A phenylalanine on a helix, next to the open edge of a β-strand, marks the centre of this site on the 2'-5' RNA ligase of Lachnobacterium bovis. The binder is a 71-residue minibinder. All structures and effects on binding described here are computed predictions, not measurements.

Target sequence: MYLVSAYFDQDSVQKLQNLINAVAEETGNDYMIRNNVPPHLTICAFEQKNTKKAIEIFQSFAGDLQSKTIYIPAIGAFCPNVIYAEVVQNPYLYDLSKKIYQNIKMFPDSKCSKYYMPLQWIPHVTIGKKLTPNQMSRAFEKLLELFHPIEAKIVKLGLSKPNPYIDLAEKYFI

Starting binder: MRYAYARFRFPGSGSGATMVIPASKDPKIQLRNLKLAYAKLKNMKFEKDRKFLEKLLKDLIKAYSSKVAKN

Below, residues numbered 71 or higher belong to the target, and lower ones to the binder. The binder's first strand pairs with the target's edge strand from Ile75 to Cys79, while its second helix lies along the target helix bearing that phenylalanine, Phe140. Each variant is made from, and compared with, the template: the best design so far.

## Variant 1: K55L and L56F

With K55L and L56F in the second helix, the modelled interaction gets much weaker. Lys55 rests against target Pro133 and hydrogen-bonds to Asn134, whereas leucine makes no lasting contact. Phe56 keeps leucine's contact with Ser137 and also reaches Met136 and Phe140, but Ala63 leaves Glu141. The larger ring may disturb how the helix sits, though this pair cannot separate the two effects.

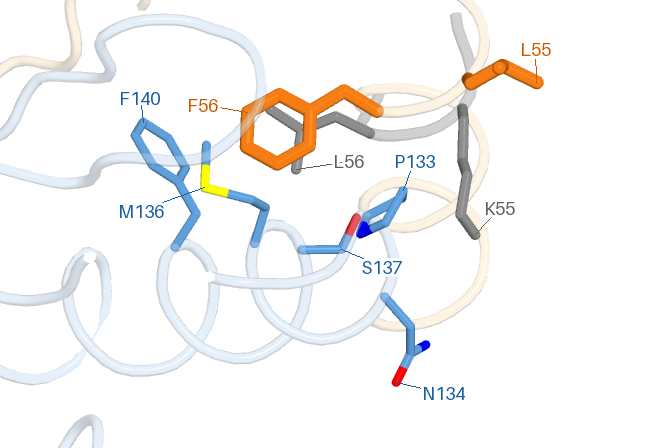
K55L and L56F near target Pro133, Asn134, Ser137 and Phe140, with old side chains gray, new ones orange and target residues blue. Throughout, dashed lines are the polar contacts of just the one model drawn; the text counts only contacts that most of the models share.

## Variant 2: R7I and K55L

Pairing R7I with K55L leaves the modelled interaction about the same. In the first strand, Ile7 loses the salt bridge to target Glu86 but keeps the backbone hydrogen bonds to Ile75 and Ala77. Leu55 again gives up lysine's contacts. Both original side chains therefore look dispensable, which points to L56F as the likelier cause of the previous loss.

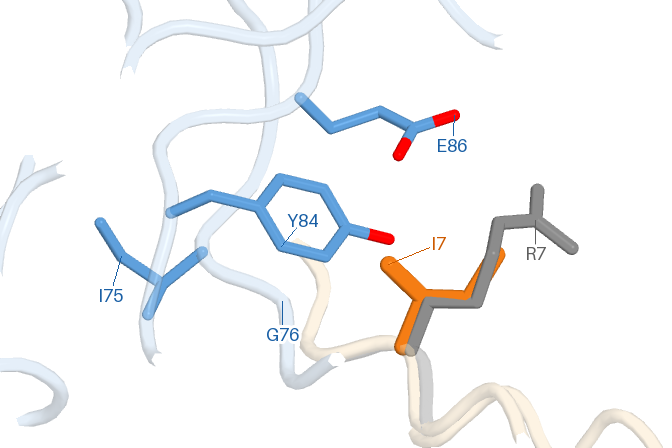
R7I beside target Ile75, Gly76, Tyr84 and Glu86.

## Variant 3: F10I and F52I

F10I and F52I together weaken the modelled interaction sharply. Phe10, in a loop, and Phe52, in the second helix, both lie against target Cys79. Ile10 hardly reaches it, Ile52 loses Met136, and the binder's Phe8 comes away from Ala77 and Cys79. The smaller, branched side chains probably fill this region less well than the rings.

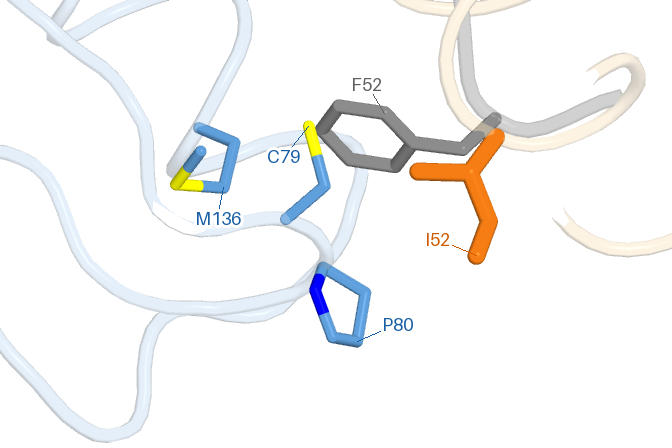
F52I with target Cys79, Pro80 and Met136.

## Variant 4: K67H

The modelled interaction becomes far weaker with K67H. Near the end of the second helix, Lys67 forms salt bridges with target Glu141 and Glu145. The shorter, mostly neutral histidine offers only a hydrogen bond to Glu145, although that difference need not be what causes so large a drop.

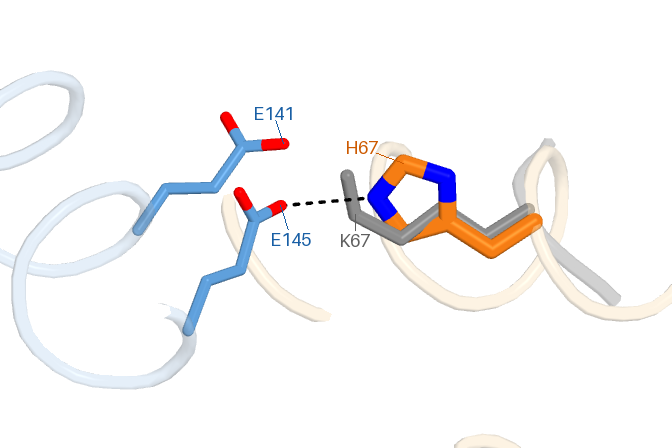
K67H facing target Glu141 and Glu145.

## Variant 5: M1V and R2K

M1V and R2K make no appreciable difference to the modelled interaction. These N-terminal residues only graze the target, around Tyr71 and Pro149, and their replacements hold no steady contact, so there seems to be little to lose. The starting design remains the template.

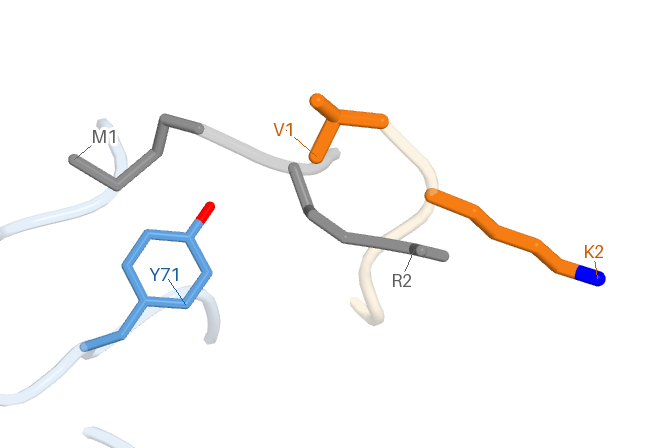
M1V and R2K near target Tyr71, with the old binder laid onto the new pose.

## Variant 6: G12K and Y64F

With G12K and Y64F, the modelled interaction gets stronger, and both substitutions enter the template. Loop position 12 has no stable target contact before or after. In the second helix, Tyr64 only brushes target Glu141, Leu144 and Glu145, while Phe64 settles against them. Binder Tyr5 also gains a backbone hydrogen bond to Pro73. Removing the hydroxyl plausibly lets the ring sit closer, but neither substitution is tested alone.

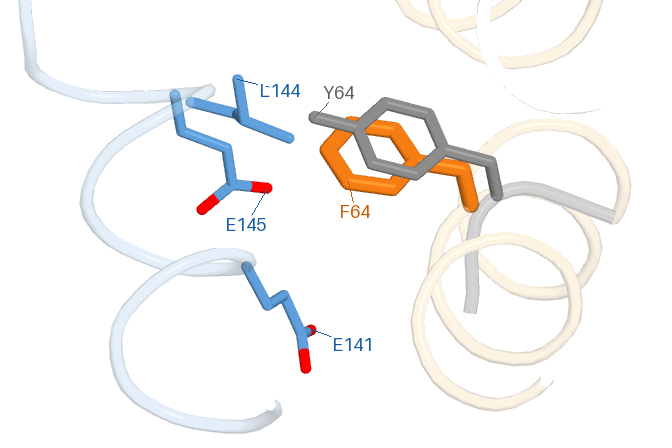
Y64F with target Glu141, Leu144 and Glu145.

## Variant 7: L60H

L60H makes the modelled interaction much weaker. Leu60 extends from the second helix onto target Phe140 and Glu141. The histidine variant has no reliable pose, so its contacts cannot be read, but a polar ring is probably a poor partner for this hydrophobic spot.

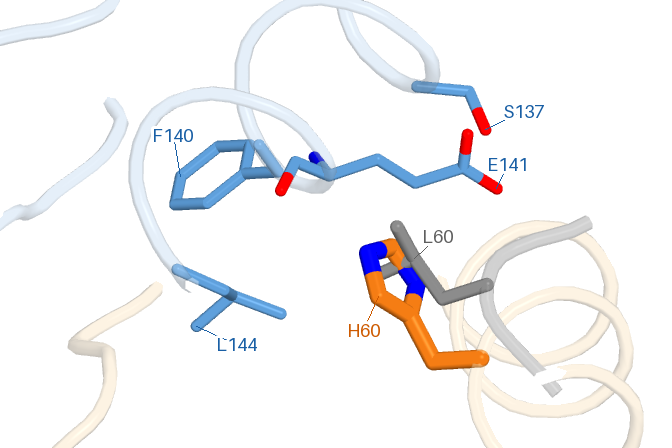
L60H among target Ser137, Phe140, Glu141 and Leu144.

## Variant 8: T18E and P27E

The modelled interaction holds roughly steady with T18E and P27E, and neither is kept. Thr18, in the second strand, and Pro27, in the first helix, lie outside the interface. Glu18 stays clear too, while Glu27 brings a like charge near target Glu145 at no evident net cost.

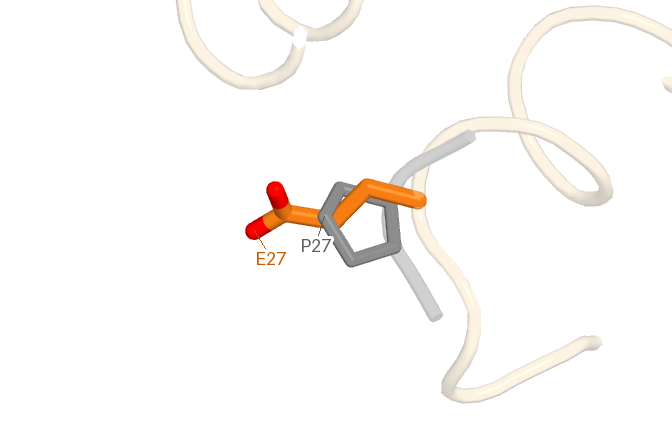
P27E, with no target residue close enough to be drawn.

## Variant 9: A4G and P27E

Combining A4G with P27E weakens the modelled interaction. Ala4, just before the first strand, touches target Phe147 and Pro149, whereas glycine merely skims Pro73 and Pro149. Glu27 again approaches Glu145. Since the previous variant tolerates that, the lost methyl group or glycine's flexibility is the likelier cause.

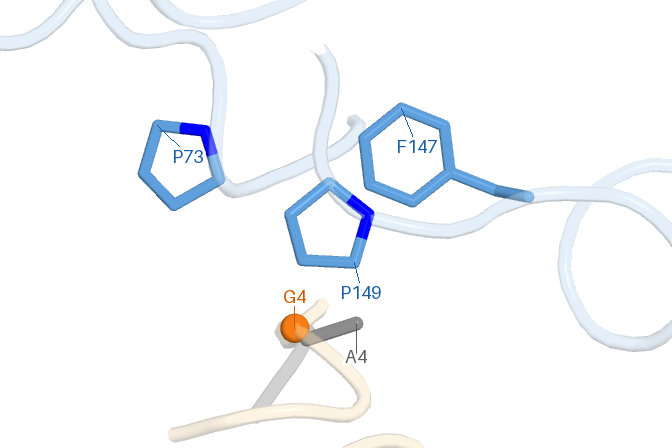
A4G near target Pro73, Phe147 and Pro149.

## Variant 10: F10L and F52W

A much weaker modelled interaction follows F10L and F52W. Trp52 adds contact with target Met136 and a hydrogen bond to the Pro80 backbone. However, Leu10 scarcely reaches Cys79, Phe8 again loses Ala77 and Cys79, and Pro11 leaves Phe78. The resemblance to variant 3 suggests that Phe10 supports the neighbouring packing, though position 52 changes both times.

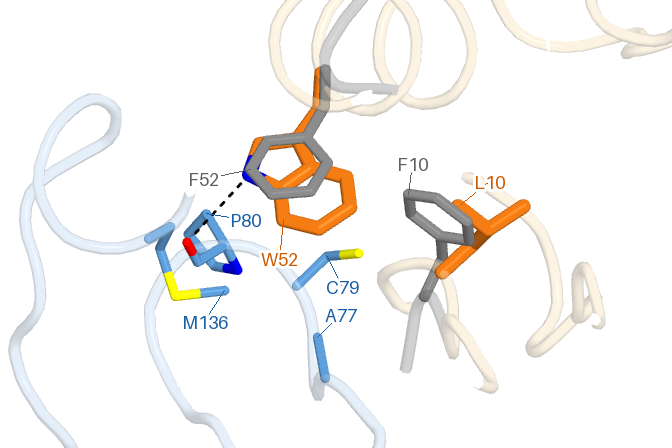
F10L and F52W around target Ala77, Cys79, Pro80 and Met136.

## Variant 11: R9H and D59N

R9H with D59N greatly weakens the modelled interaction. His9 preserves the strand pairing and the hydrogen bond to target Tyr84, but lacks arginine's salt bridge to Glu86. In the second helix, Asn59 hydrogen-bonds to Ser137 just as aspartate does. The missing bridge is a plausible cause, but contacts also slip at binder Ala4, Tyr5 and Lys55, and D59N cannot be cleared.

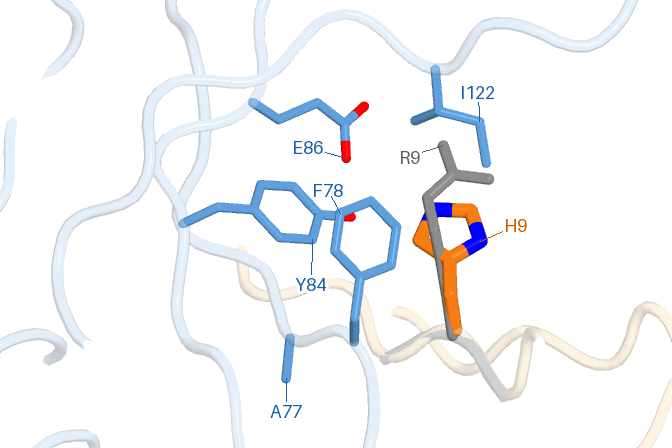
R9H with target Phe78, Tyr84, Glu86 and Ile122.

## Variant 12: L56D

With L56D alone, the modelled interaction is far weaker. Leu56 lies against target Ser137 where the helices meet, and the aspartate variant cannot be placed with confidence. Burying a charge between the helices would be costly, which may explain the loss.

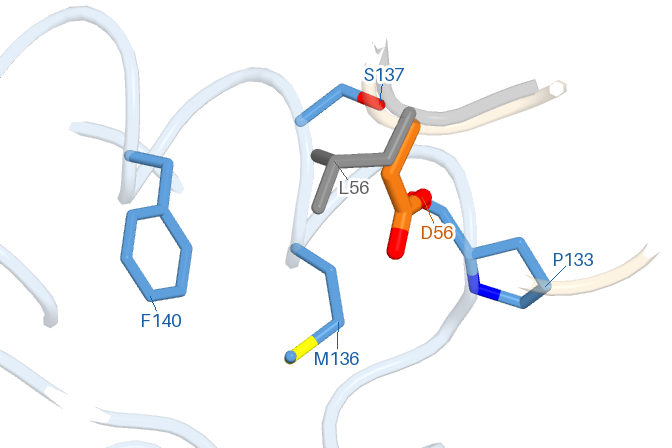
L56D laid onto the template's pose, near target Pro133, Met136, Ser137 and Phe140.

## Variant 13: A23I

A23I makes the modelled interaction much stronger and joins the template. From its loop, Ala23 only just reaches target Leu144. Isoleucine rests on both Leu144 and Phe147, with no contacts changing elsewhere. The larger nonpolar side chain appears to cover a hydrophobic patch that alanine leaves open.

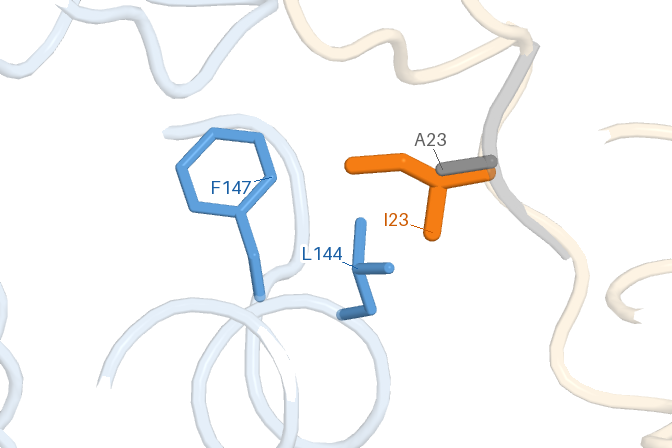
A23I beside target Leu144 and Phe147.

## Variant 14: K67I

The modelled interaction is essentially unchanged by K67I, so lysine stays. Ile67 loses the salt bridges to target Glu141 and Glu145 and only grazes the latter. Those bridges seem unnecessary, at least in this template, and the contacts leave the large loss with histidine unexplained.

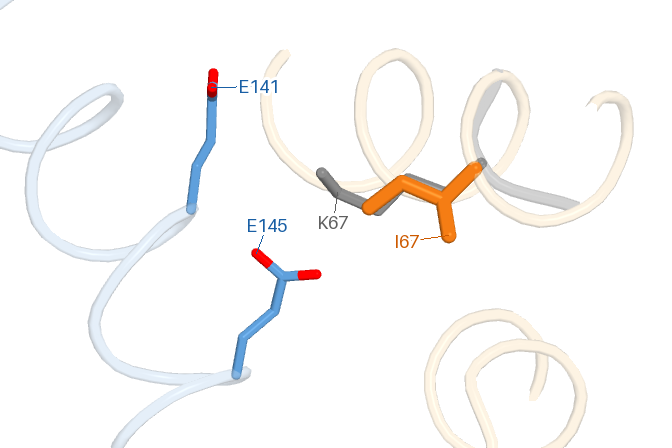
K67I facing target Glu141 and Glu145.

## Variant 15: P11W

P11W leaves the modelled interaction much as it is, and is not adopted. In the loop after the first strand, tryptophan keeps proline's contact with target Phe78 and adds Tyr115 and Ile122. Meanwhile, binder Ile23 loses Phe147, which may offset the extra packing.

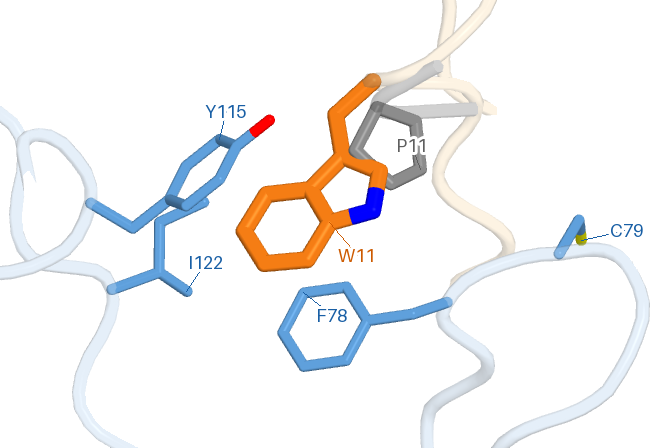
P11W with target Phe78, Cys79, Tyr115 and Ile122.

## Variant 16: L60K and F64M

Under L60K and F64M, the modelled interaction weakens steeply. Lys60 gains salt bridges to target Glu141 and Glu145 but gives up Phe140, and Met64 loses the ring's hold on the target helix. Binder Ile23 and Lys55 shed contacts as well. The new charge pairs apparently cannot replace the hydrophobic packing, though each substitution's share is unknown.

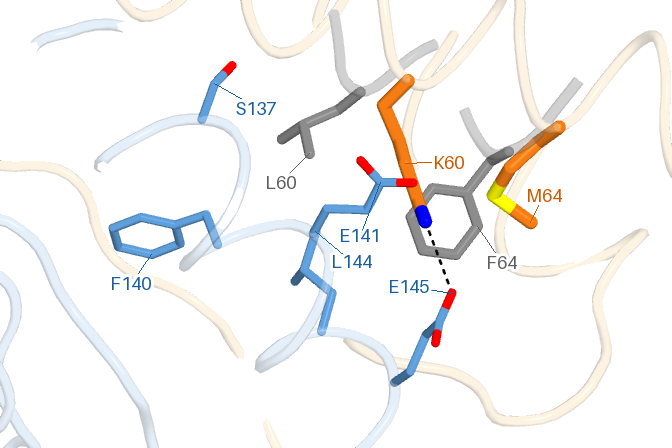
L60K and F64M along target Phe140, Glu141, Leu144 and Glu145.

## Variant 17: S24L and L56F

S24L and L56F give a much weaker modelled interaction. Loop residue Ser24 has only a glancing contact with target Leu144, which leucine loses. Phe56 again spreads onto Met136 and Phe140, while Phe64 leaves Glu145. Both variants containing L56F fare badly, suggesting that the ring is too bulky here, although it is never tested alone.

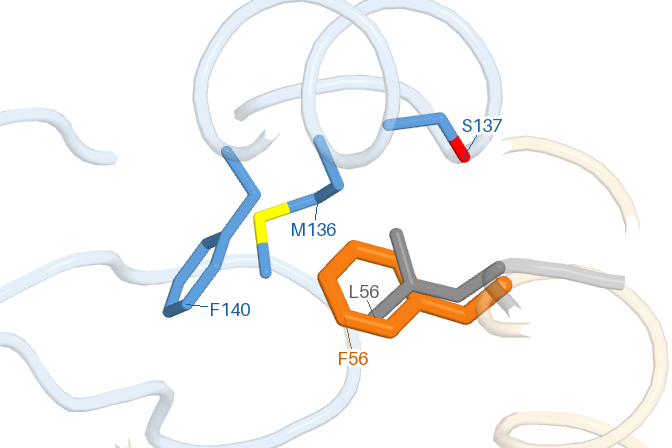
L56F against target Met136, Ser137 and Phe140.

## What the target wants

The best design is variant 13, carrying G12K, A23I and Y64F. Its modelled interaction is much stronger than that of the starting design, and its interface is confidently predicted.

Final binder: MRYAYARFRFPKSGSGATMVIPISKDPKIQLRNLKLAYAKLKNMKFEKDRKFLEKLLKDLIKAFSSKVAKN

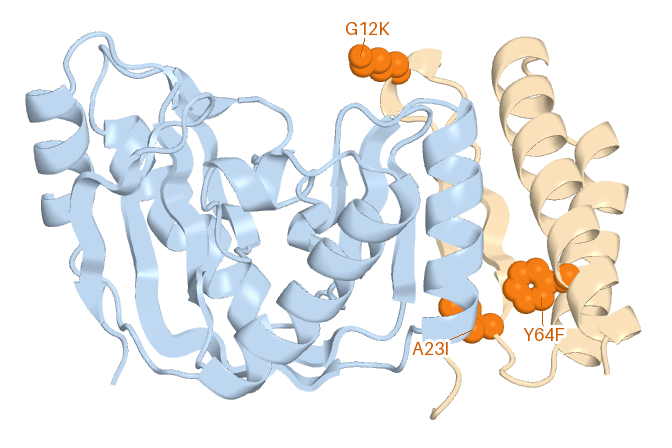
The final complex, with the target pale blue, the binder pale orange and the side chains from G12K, A23I and Y64F as orange spheres.

The predictions favor a binder that pairs Tyr5, Arg7 and Arg9 with the target's edge strand through backbone hydrogen bonds and covers target Phe140, Leu144 and Phe147 with nonpolar side chains. The clearest support is for isoleucine at binder position 23 and leucine at 56 and 60. With less certainty, since the substitutions come in pairs, they favor phenylalanine at 64, phenylalanines at 10 and 52 around target Cys79, alanine at 4, and arginine at 9 reaching Glu86, with Asp59 retained.

Binder positions 1, 2, 7, 11, 18, 27 and 55 appear more tolerant, and 67 accepts isoleucine but not histidine. The predictions argue against polar or charged residues in place of the leucines at 56 and 60, probably against a large ring at 56, and against trading close hydrophobic packing for extra salt bridges.